Shaping a minibinder against a bacterial CULT domain

The target is a CULT domain-containing protein from a Gammaproteobacteria bacterium. Its binding site combines strands bearing hydrophobic side chains with loops that offer aromatic rings and exposed backbone.

Target sequence: MNAEPVASARQGAARTIRARPRQASDHPAPTGKFLPAHNDAFAAQADRYLRCRTCGYAITRDRDRILVCDSHEHRCTNPHGIEYRIGCFREAPGVMETGAETLEYTWFAGYRWRIALCGGCSEHLGWGFRGQSGDRFFGLTLARLTVAY

The binder has 67 residues, forming three helices and a short tail.

Starting design: QASKKLKAWQKSKLYKEYKEAQKEARKLFSDYTKTDANSKKGKKLLKKLNKVREKITKILKKFFPPN

Folding the sequences together gives this model.
């Protein structure tokens, strides 16, 4: 459960995964408009932090959950065959994005990515994605986050 | 799910370097938050932290690019 991907997530909860090992992205390009994915019925829960599981640093909030390609959650596989279950977020103030942006092996067509580290402990939490129009979201490995107030 | 590649990575020398760098970054960040960010000490700690984060990033790009 360190900076590594989730080791044993069972398939079942992900909504829109086209799983092909070692493939270039085959997701349709995102539309650039990201709808909220949180439940507004409980506004106090919308302010609830999702925290780094390793160190407790506040990373993002439930209110920041969004749908990308009609799903909040995506199961994505990197070129080494490692699967990640990511959640999509409009903002993630607790991450530190690092490195140059690149389209290489992106999971979302047209979106450049950068590595996102925990701002507190530098655990690898996922990636920041930025589209050609400047729209952005974060894909954060859900196994690396906890929910706590 | 754990794969053979994930298990081999976790046994590698590069993984050990990555984990050691994360431990160093965590300590530097802890010290930084206890220090006035505008002081000489605070600025020096931040420079060290950023350098360690660059090392972590280089390792991750060798093994964990998306897709």
């Amino acid at each position: 459960m360190n900076a590594e991907p989730v080791a044993s997530a069972r398939q079942g909860a992900a909504r829109t995964i086209r799983a092909r090992p070692r493939q270039a992205s085959d997701h349709p390009a995102p539309t650039g408009k990201f709808l909220p994915a949180h439940n507004d019925a409980f506004a106090a829960q919308a302010d609830r932090y999702l925290r780094c599981r390793t160190c407790g640093y506040a990373i993002t909030r439930d209110r920041d959950r969004i749908l990308v390609c009609d799903s909040h959650e995506h199961r994505c596989t990197n070129p080494h065959g490692i699967e990640y279950r990511i959640g999509c977020f409009r903002e993630a103030p607790g991450v530190m994005e690092t490195g140059a942006e690149t389209l290489e092996y992106t999971w979302f067509a047209g979106y450049r990515w950068r590595i996102a580290l925990c701002g507190g402990c530098s655990e690898h939490l996922g990636w920041g994605f930025r589209g050609q129009s400047g729209d952005r979201f974060f894909g954060l490995t859900l196994a690396r986050l906890t929910v706590a107030y | 799910q754990a794969s053979k590649k994930l298990k081999a990575w976790q046994k590698s020398k590069l993984y050990k370097e990555y984990k050691e760098a994360q431990k160093e970054a965590r300590k530097l960040f802890s010290d930084y938050t206890k220090t006035d960010a505008n002081s000489k000490k605070g600025k020096k700690l931040l420079k060290k932290l950023n350098k360690v984060r660059e090392k972590i990033t280089k390792i991750l790009k060798k093994f964990f690019p998306p897709n």

Every effect reported here rests on a computer model's assessment of the interface, so structures and outcomes alike are computed, not measured. Each mutant is made from, and compared with, the working design, meaning the best one so far. All changes are in the binder.

What does Ile56Leu do in helix 3? Result: It is expected to reduce affinity. Ile56 rests against target Leu117, whereas leucine only grazes target Ser122. Binder Gln22 gains a hydrogen bond to target Glu123, but the design still falls behind. The two side chains are isomers, so the position of the branch probably matters.

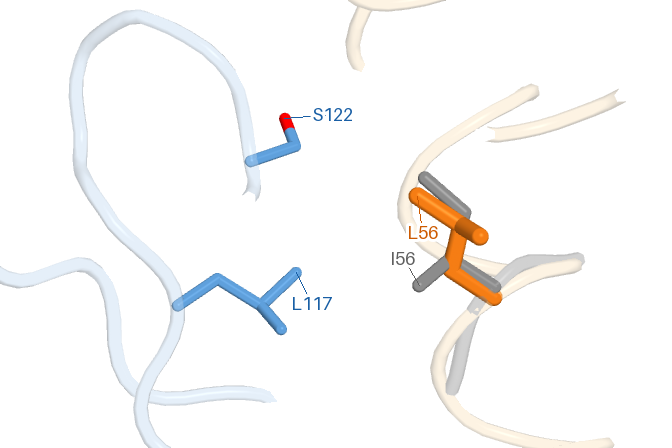
Ile56Leu near target Leu117 and Ser122, with the old side chain in gray, the new one in orange and target residues in blue. Throughout, dashed lines are the polar contacts of just the one model drawn; the description keeps to bonds found in a majority of the models.

How does Lys5Phe in helix 1 fare alongside Tyr15Trp and Tyr18Phe in helix 2? Result: The combination is predicted to be damaging. Phe5 keeps lysine's contact with target His80 and adds target Ile82. Position 15 has no lasting contact either way, while position 18 loses its faint touch on target Glu123 and His124. No single change can be blamed.

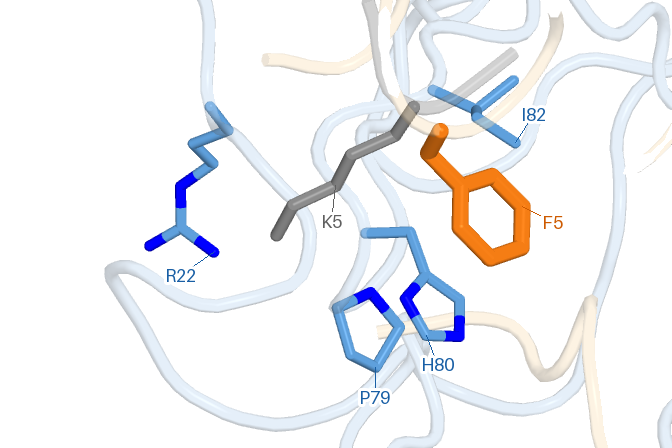
Lys5Phe with target Pro79, His80 and Ile82.

What follows from Arg26Phe in helix 2 with Asn50Gln and Arg53Val in helix 3? Result: Affinity is expected to fall sharply. The model cannot place this mutant reliably. Previously, Arg26 lay against target Cys121 and Asn50 brushed target Met96. Arg53 packed on target Met96 and Leu117 and hydrogen-bonded to target Ser122 and the Gly119 backbone. Valine cannot supply those bonds, making it a plausible, though unproven, cause.

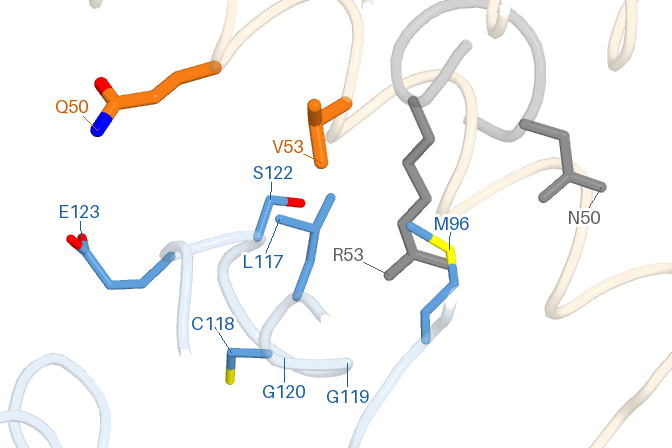
Arg53Val and Asn50Gln with target Met96, Leu117, Gly119 and Ser122.

What about Gln1Met, at the binder's N-terminus? Result: This change is predicted to be damaging. Neither side chain holds a consistent contact with the target, so the contacts do not explain it.

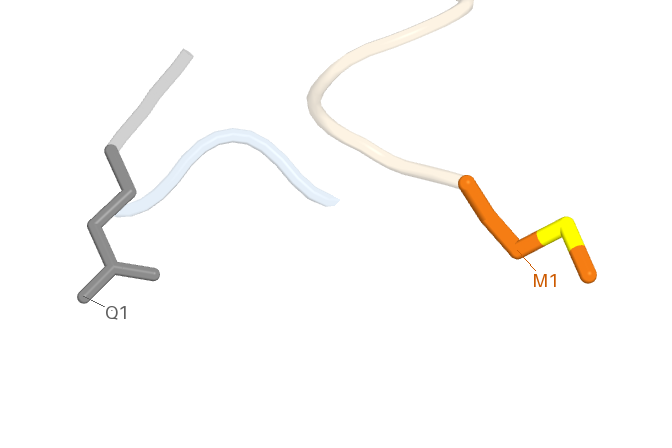
Gln1Met, with the old binder laid onto the new pose and no target residue near enough to draw.

How do Lys19Arg and Phe29Leu in helix 2 combine with Pro65Met in the tail? Result: A large reduction in affinity is expected. Position 19 loses a light touch on target Glu123. Phe29 covers target Tyr57, Gly119 and Gly120, but leucine reaches only Gly120. Met65 keeps target Trp113 and trades Pro79 for Trp127. Losing a flat ring over the glycines may be costly, as may losing proline's rigidity.

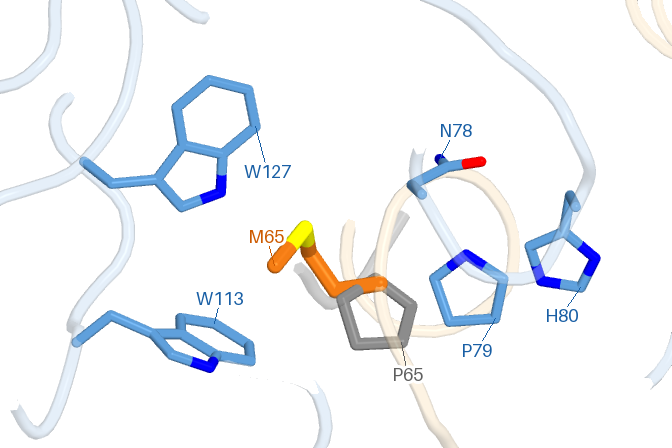
Pro65Met with target Pro79, Trp113 and Trp127.

What happens with Ser12Thr, in the loop after helix 1, and Lys61Ala in helix 3? Result: The pair is expected to reduce affinity. Position 12 stays clear of the target. Lys61 hydrogen-bonds to the target's Ala100 backbone and lies against its Trp113 and Ile115. Alanine keeps none of this and the binder shifts, although the two changes cannot be separated.

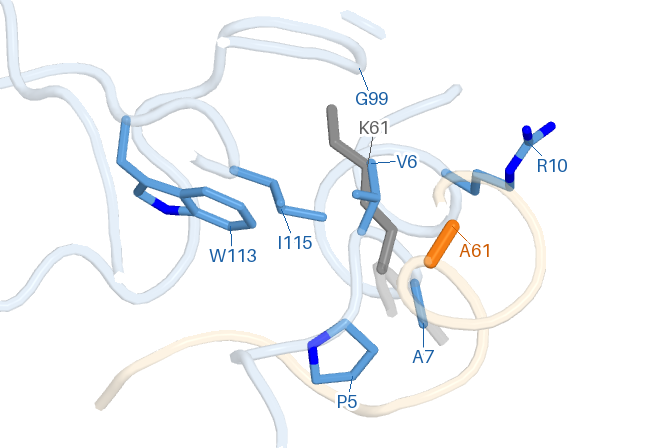
Lys61Ala with target Gly99, Trp113 and Ile115.

Where does Thr57Ser, in helix 3, leave the design? Result: It is predicted to be tolerated. Serine still touches target Thr98 but drops threonine's hydrogen bond to it, suggesting that the bond contributes little here. With no gain, Thr57 stays.

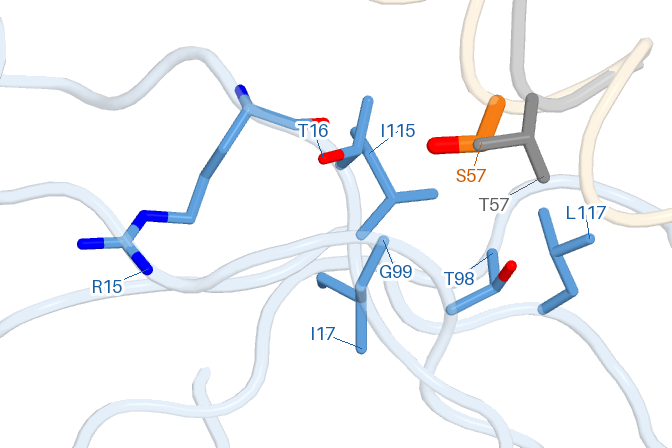
Thr57Ser with target Thr98, Ile115 and Leu117.

What comes of Tyr15Leu and Gln22Glu, both in helix 2? Result: They are predicted to be severely damaging. No dependable binding pose emerges. Tyr15 had no stable target contact, but Gln22 hydrogen-bonded to the target's Ser122 backbone. Glutamate cannot donate a hydrogen bond and brings negative charge near target Glu123, though the loss of Tyr15 could also matter.

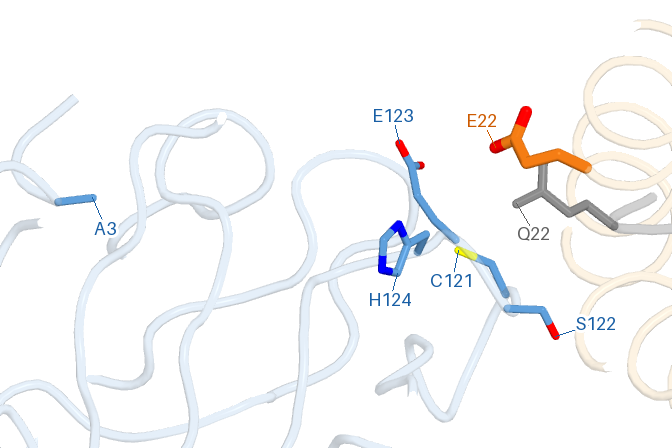
Gln22Glu with target Cys121, Ser122, Glu123 and His124.

How does the binder respond to Ala2Ser in helix 1 with Ile56Met in helix 3? Result: Expected affinity drops steeply. Ser2 just reaches target Gly81, and Met56 leaves target Leu117 for Ser122. Binder Gln22 swaps its bond to the target's Ser122 backbone for one to Glu123, and binder Asn67 gains contacts. Both replacements of Ile56 lose Leu117, which suggests that isoleucine's shape suits this spot.

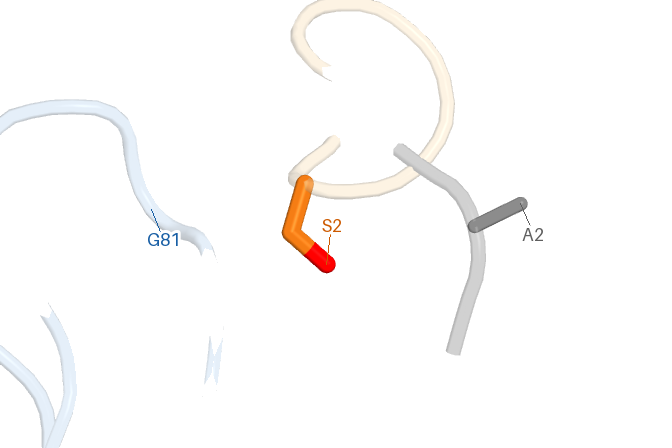
Ala2Ser near target Gly81, with the old binder laid onto the new pose.

What is the effect of Lys5Phe with Lys48Glu in helix 3 and Asn67Gly at the tail's end? Result: This mutant is expected to enhance affinity. Phe5 again spans target His80 and Ile82, and binder Leu6 joins it on Ile82, a good match of nonpolar surfaces. Position 48 stays out of contact. Gly67 gives up asparagine's packing, including that on target Tyr105, Thr106 and Trp107, and its bond to Thr106, but retains the backbone bond to Tyr105. Credit cannot be divided, and all three changes enter the working design.

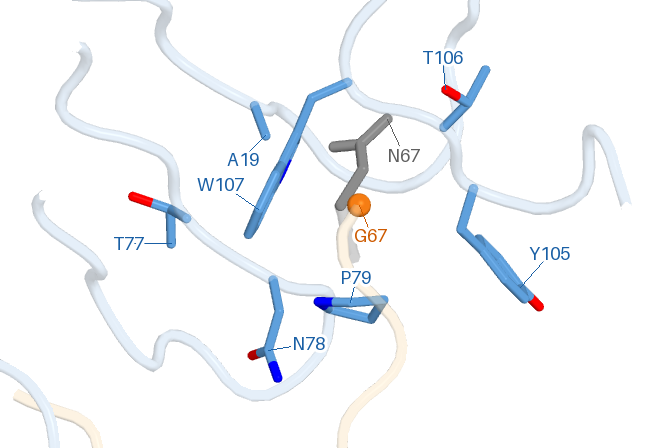
Asn67Gly with target Tyr105, Thr106 and Trp107.

What do Phe64Gln and Gly67Met do to the tail? Result: Together they are predicted to be tolerated. Position 64 exchanges packing on target Ile82 for a hydrogen bond to target Tyr84. Met67 loses the backbone bond but touches several target aromatics, including Trp107, Trp113 and Phe129. Binder Pro65 meanwhile leaves target Pro79 and Tyr105. Gains and losses may cancel, and neither change is kept.

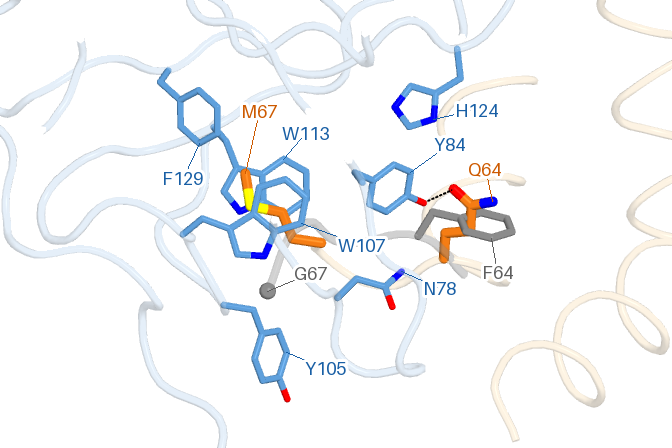
Gly67Met and Phe64Gln with target Tyr84, Tyr105, Trp107, Trp113 and Phe129.

How about Phe29Leu in helix 2 with Phe64Met and Gly67Phe in the tail? Result: Reduced affinity is expected. Leu29 again reaches only target Gly120. Met64 merely skims the area around target Ile82, and Phe67 trades the backbone bond to target Tyr105 for glancing contacts. A new salt bridge from binder Lys19 to target Glu123 apparently cannot offset the looser fit.

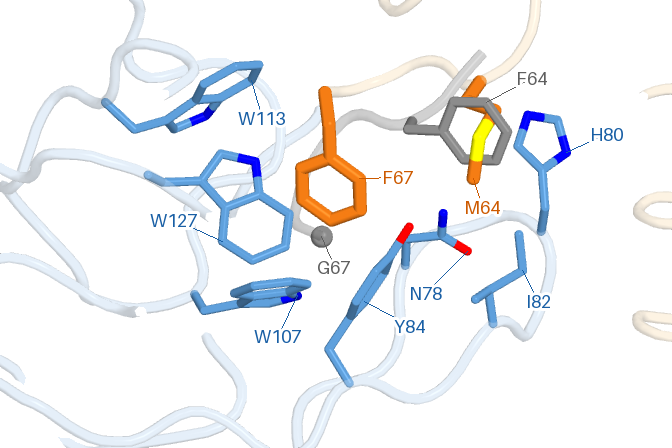
Gly67Phe and Phe64Met with target Ile82, Tyr84, Trp107 and Trp127, the old binder laid onto the new pose.

What happens when Phe5Ser and Leu6Trp in helix 1 join Lys61Glu in helix 3? Result: The trio is predicted to be damaging. Ser5 hydrogen-bonds to the target's His80 backbone but gives up the ring's packing on His80 and Ile82. Trp6 keeps leucine's partners and adds target Glu4. Glu61 still bonds to target Ala100 but leaves Trp113 and Ile115. The lost packing may be responsible.

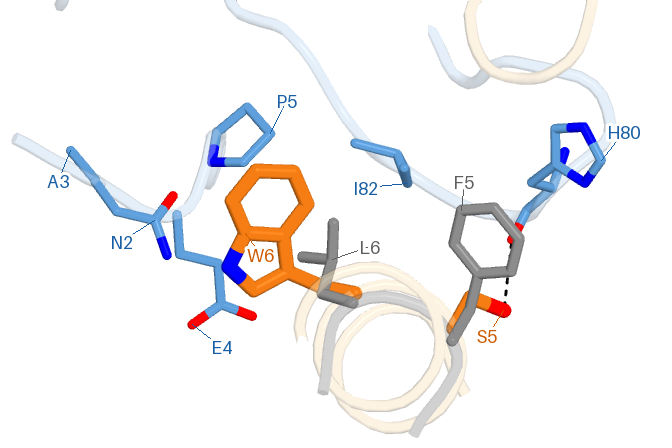
Leu6Trp and Phe5Ser with target Glu4, Pro5, His80 and Ile82.

How does Ala25Met in helix 2 fare with Phe64Tyr in the tail? Result: The predicted damage is large. Ala25 only brushes target Ser122, while methionine reaches target Met96. Tyr64 leaves target Ile82 for His124 and makes a backbone bond to target Trp127. Binder Phe29 loses all three of its partners, perhaps because the added bulk at nearby position 25 holds it away.

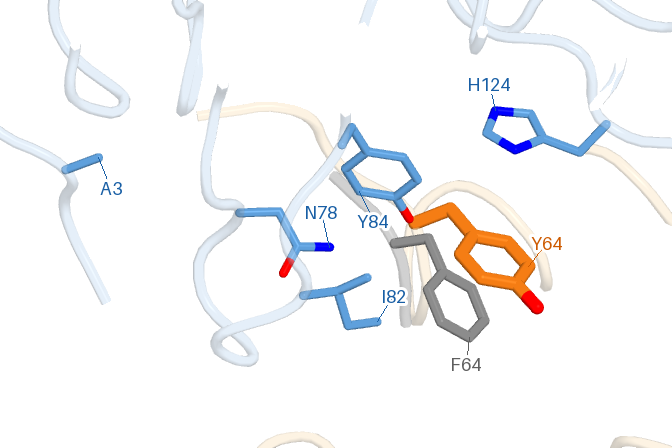
Phe64Tyr with target Ile82, Tyr84 and His124.

What do Asp36Gly, in the loop after helix 2, and Glu54Tyr in helix 3 bring? Result: They are predicted to be advantageous. Position 36 touches the target in neither form. Glu54 had no regular partner, but tyrosine lies on target Thr98 and Gly99, where glycine's lack of a side chain suits a flat ring. Binder Phe64 gains a backbone bond to target Trp127, while binder Thr57 loses its bond to Thr98 and Lys61 moves from target Ile115 to Thr102. Tyr54 is the likelier contributor, though it is not tested alone. Both changes are carried forward.

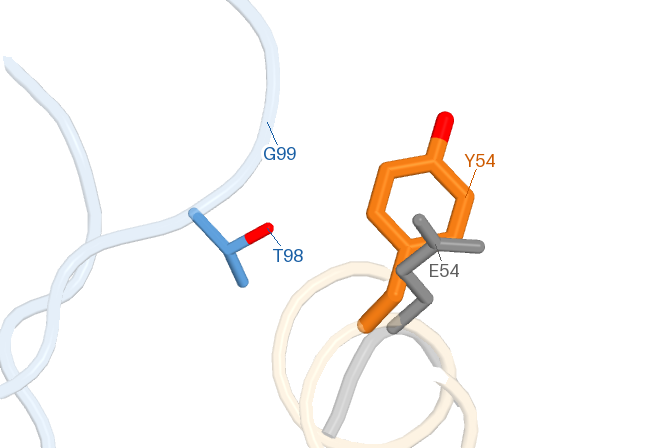
Glu54Tyr with target Thr98 and Gly99.

What does Thr57Ser do now, paired with Tyr15Met in helix 2? Result: This mutant is expected to reduce affinity. Ser57 keeps threonine's contacts with target Thr98 and Ile115, and Met15 grazes target Ala3. However, binder Tyr54 loses Thr98, and binder Pro66 loses target Phe129 and its backbone bond to target Trp107. Since serine was tolerated earlier, either Met15 or the altered surroundings may be the cause.

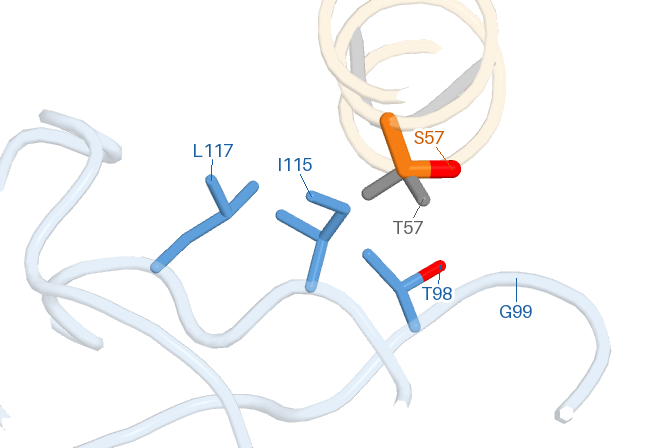
Thr57Ser with target Thr98, Gly99, Ile115 and Leu117.

And what does Lys61Ala do on its own in the current helix 3? Result: It is expected to enhance affinity. Alanine gives up the bond to target Ala100 and the contact with Thr102, but stays against target Trp113. Binder Arg53 gains a bond to the target's Gly120 backbone, while binder Arg26 leaves target Cys121. A small side chain may let this helix settle better. The earlier loss involved Ser12Thr and a different working design, so context seems to matter. Ala61 is kept.

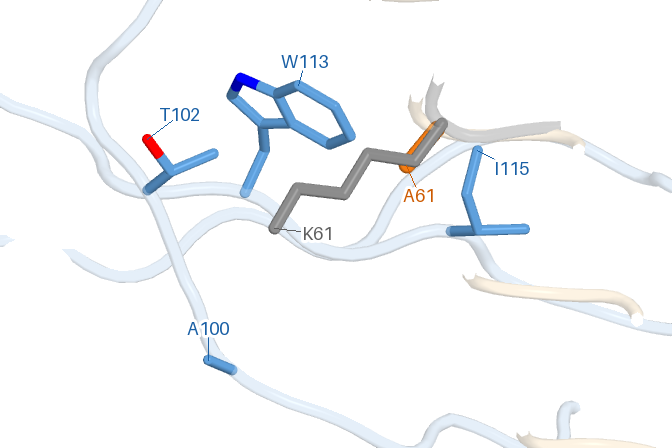
Lys61Ala with target Ala100, Thr102, Trp113 and Ile115.

What follows from Phe64Tyr, Pro65Gln and Gly67Leu, all in the tail? Result: They are predicted to be strongly damaging. Tyr64 again moves from target Ile82 to His124. Gln65 abandons target Pro79, Tyr105 and Trp113 for a backbone bond to His80. Leu67 trades the bond to target Tyr105 for packing on Trp113 and Ile115. The whole binder shifts, and its Arg53 loses the bonds to target Gly120 and Ser122, suggesting that the tail helps position distant contacts.

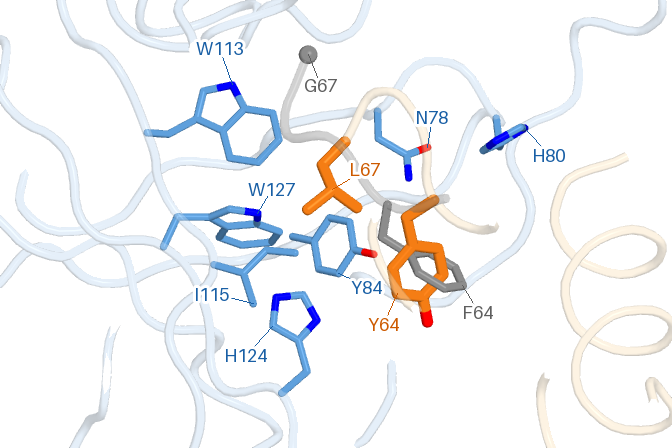
Phe64Tyr and Gly67Leu with target His80, Trp113, Ile115 and His124.

The best design overall carries Lys5Phe, Asp36Gly, Lys48Glu, Glu54Tyr, Lys61Ala and Asn67Gly. Its interface is confidently modelled, and its expected affinity is far above that of the starting design.

Final design: QASKFLKAWQKSKLYKEYKEAQKEARKLFSDYTKTGANSKKGKKLLKELNKVRYKITKILAKFFPPG

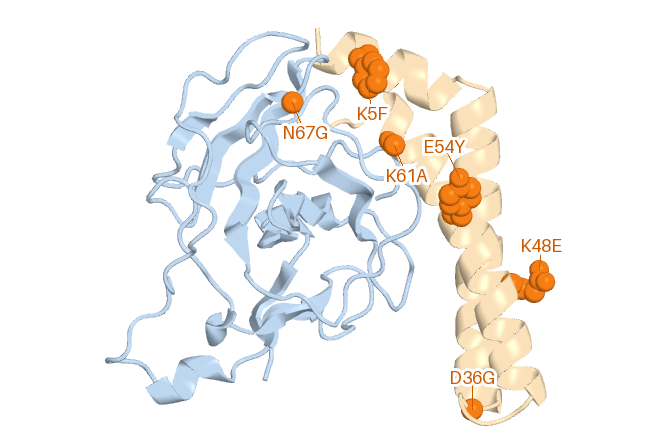
The final complex, with the target in pale blue, the binder in pale orange and side chains that differ from the start as orange spheres.

What does this target want from a binder? At the target's Gly119 to Ser122 loop, the predictions favor hydrogen-bond donors, supplied by binder Arg53 and Gln22. They favor flat rings over exposed glycines, with binder Phe29 on target Gly120 and Tyr57, and binder Tyr54 on target Thr98 and Gly99. Along the strands they favor close nonpolar packing: binder Ile56 on target Leu117, binder Thr57 and Leu60 on target Ile115, and binder Phe5, Leu6 and Phe64 on target Ile82. In this setting they prefer a small Ala61 beside target Trp113, and a Pro65, Pro66, Gly67 tail that fits among the target's aromatics and bonds to its Tyr105 and Trp107 backbone.

The predictions argue against replacing binder Gln1, Tyr15, Gln22, Phe29, Arg53, Ile56 or Pro65, and against methionine at 25 or tyrosine at 64. Most of those warnings come from mutants with several changes, so they do not establish the cost of any one.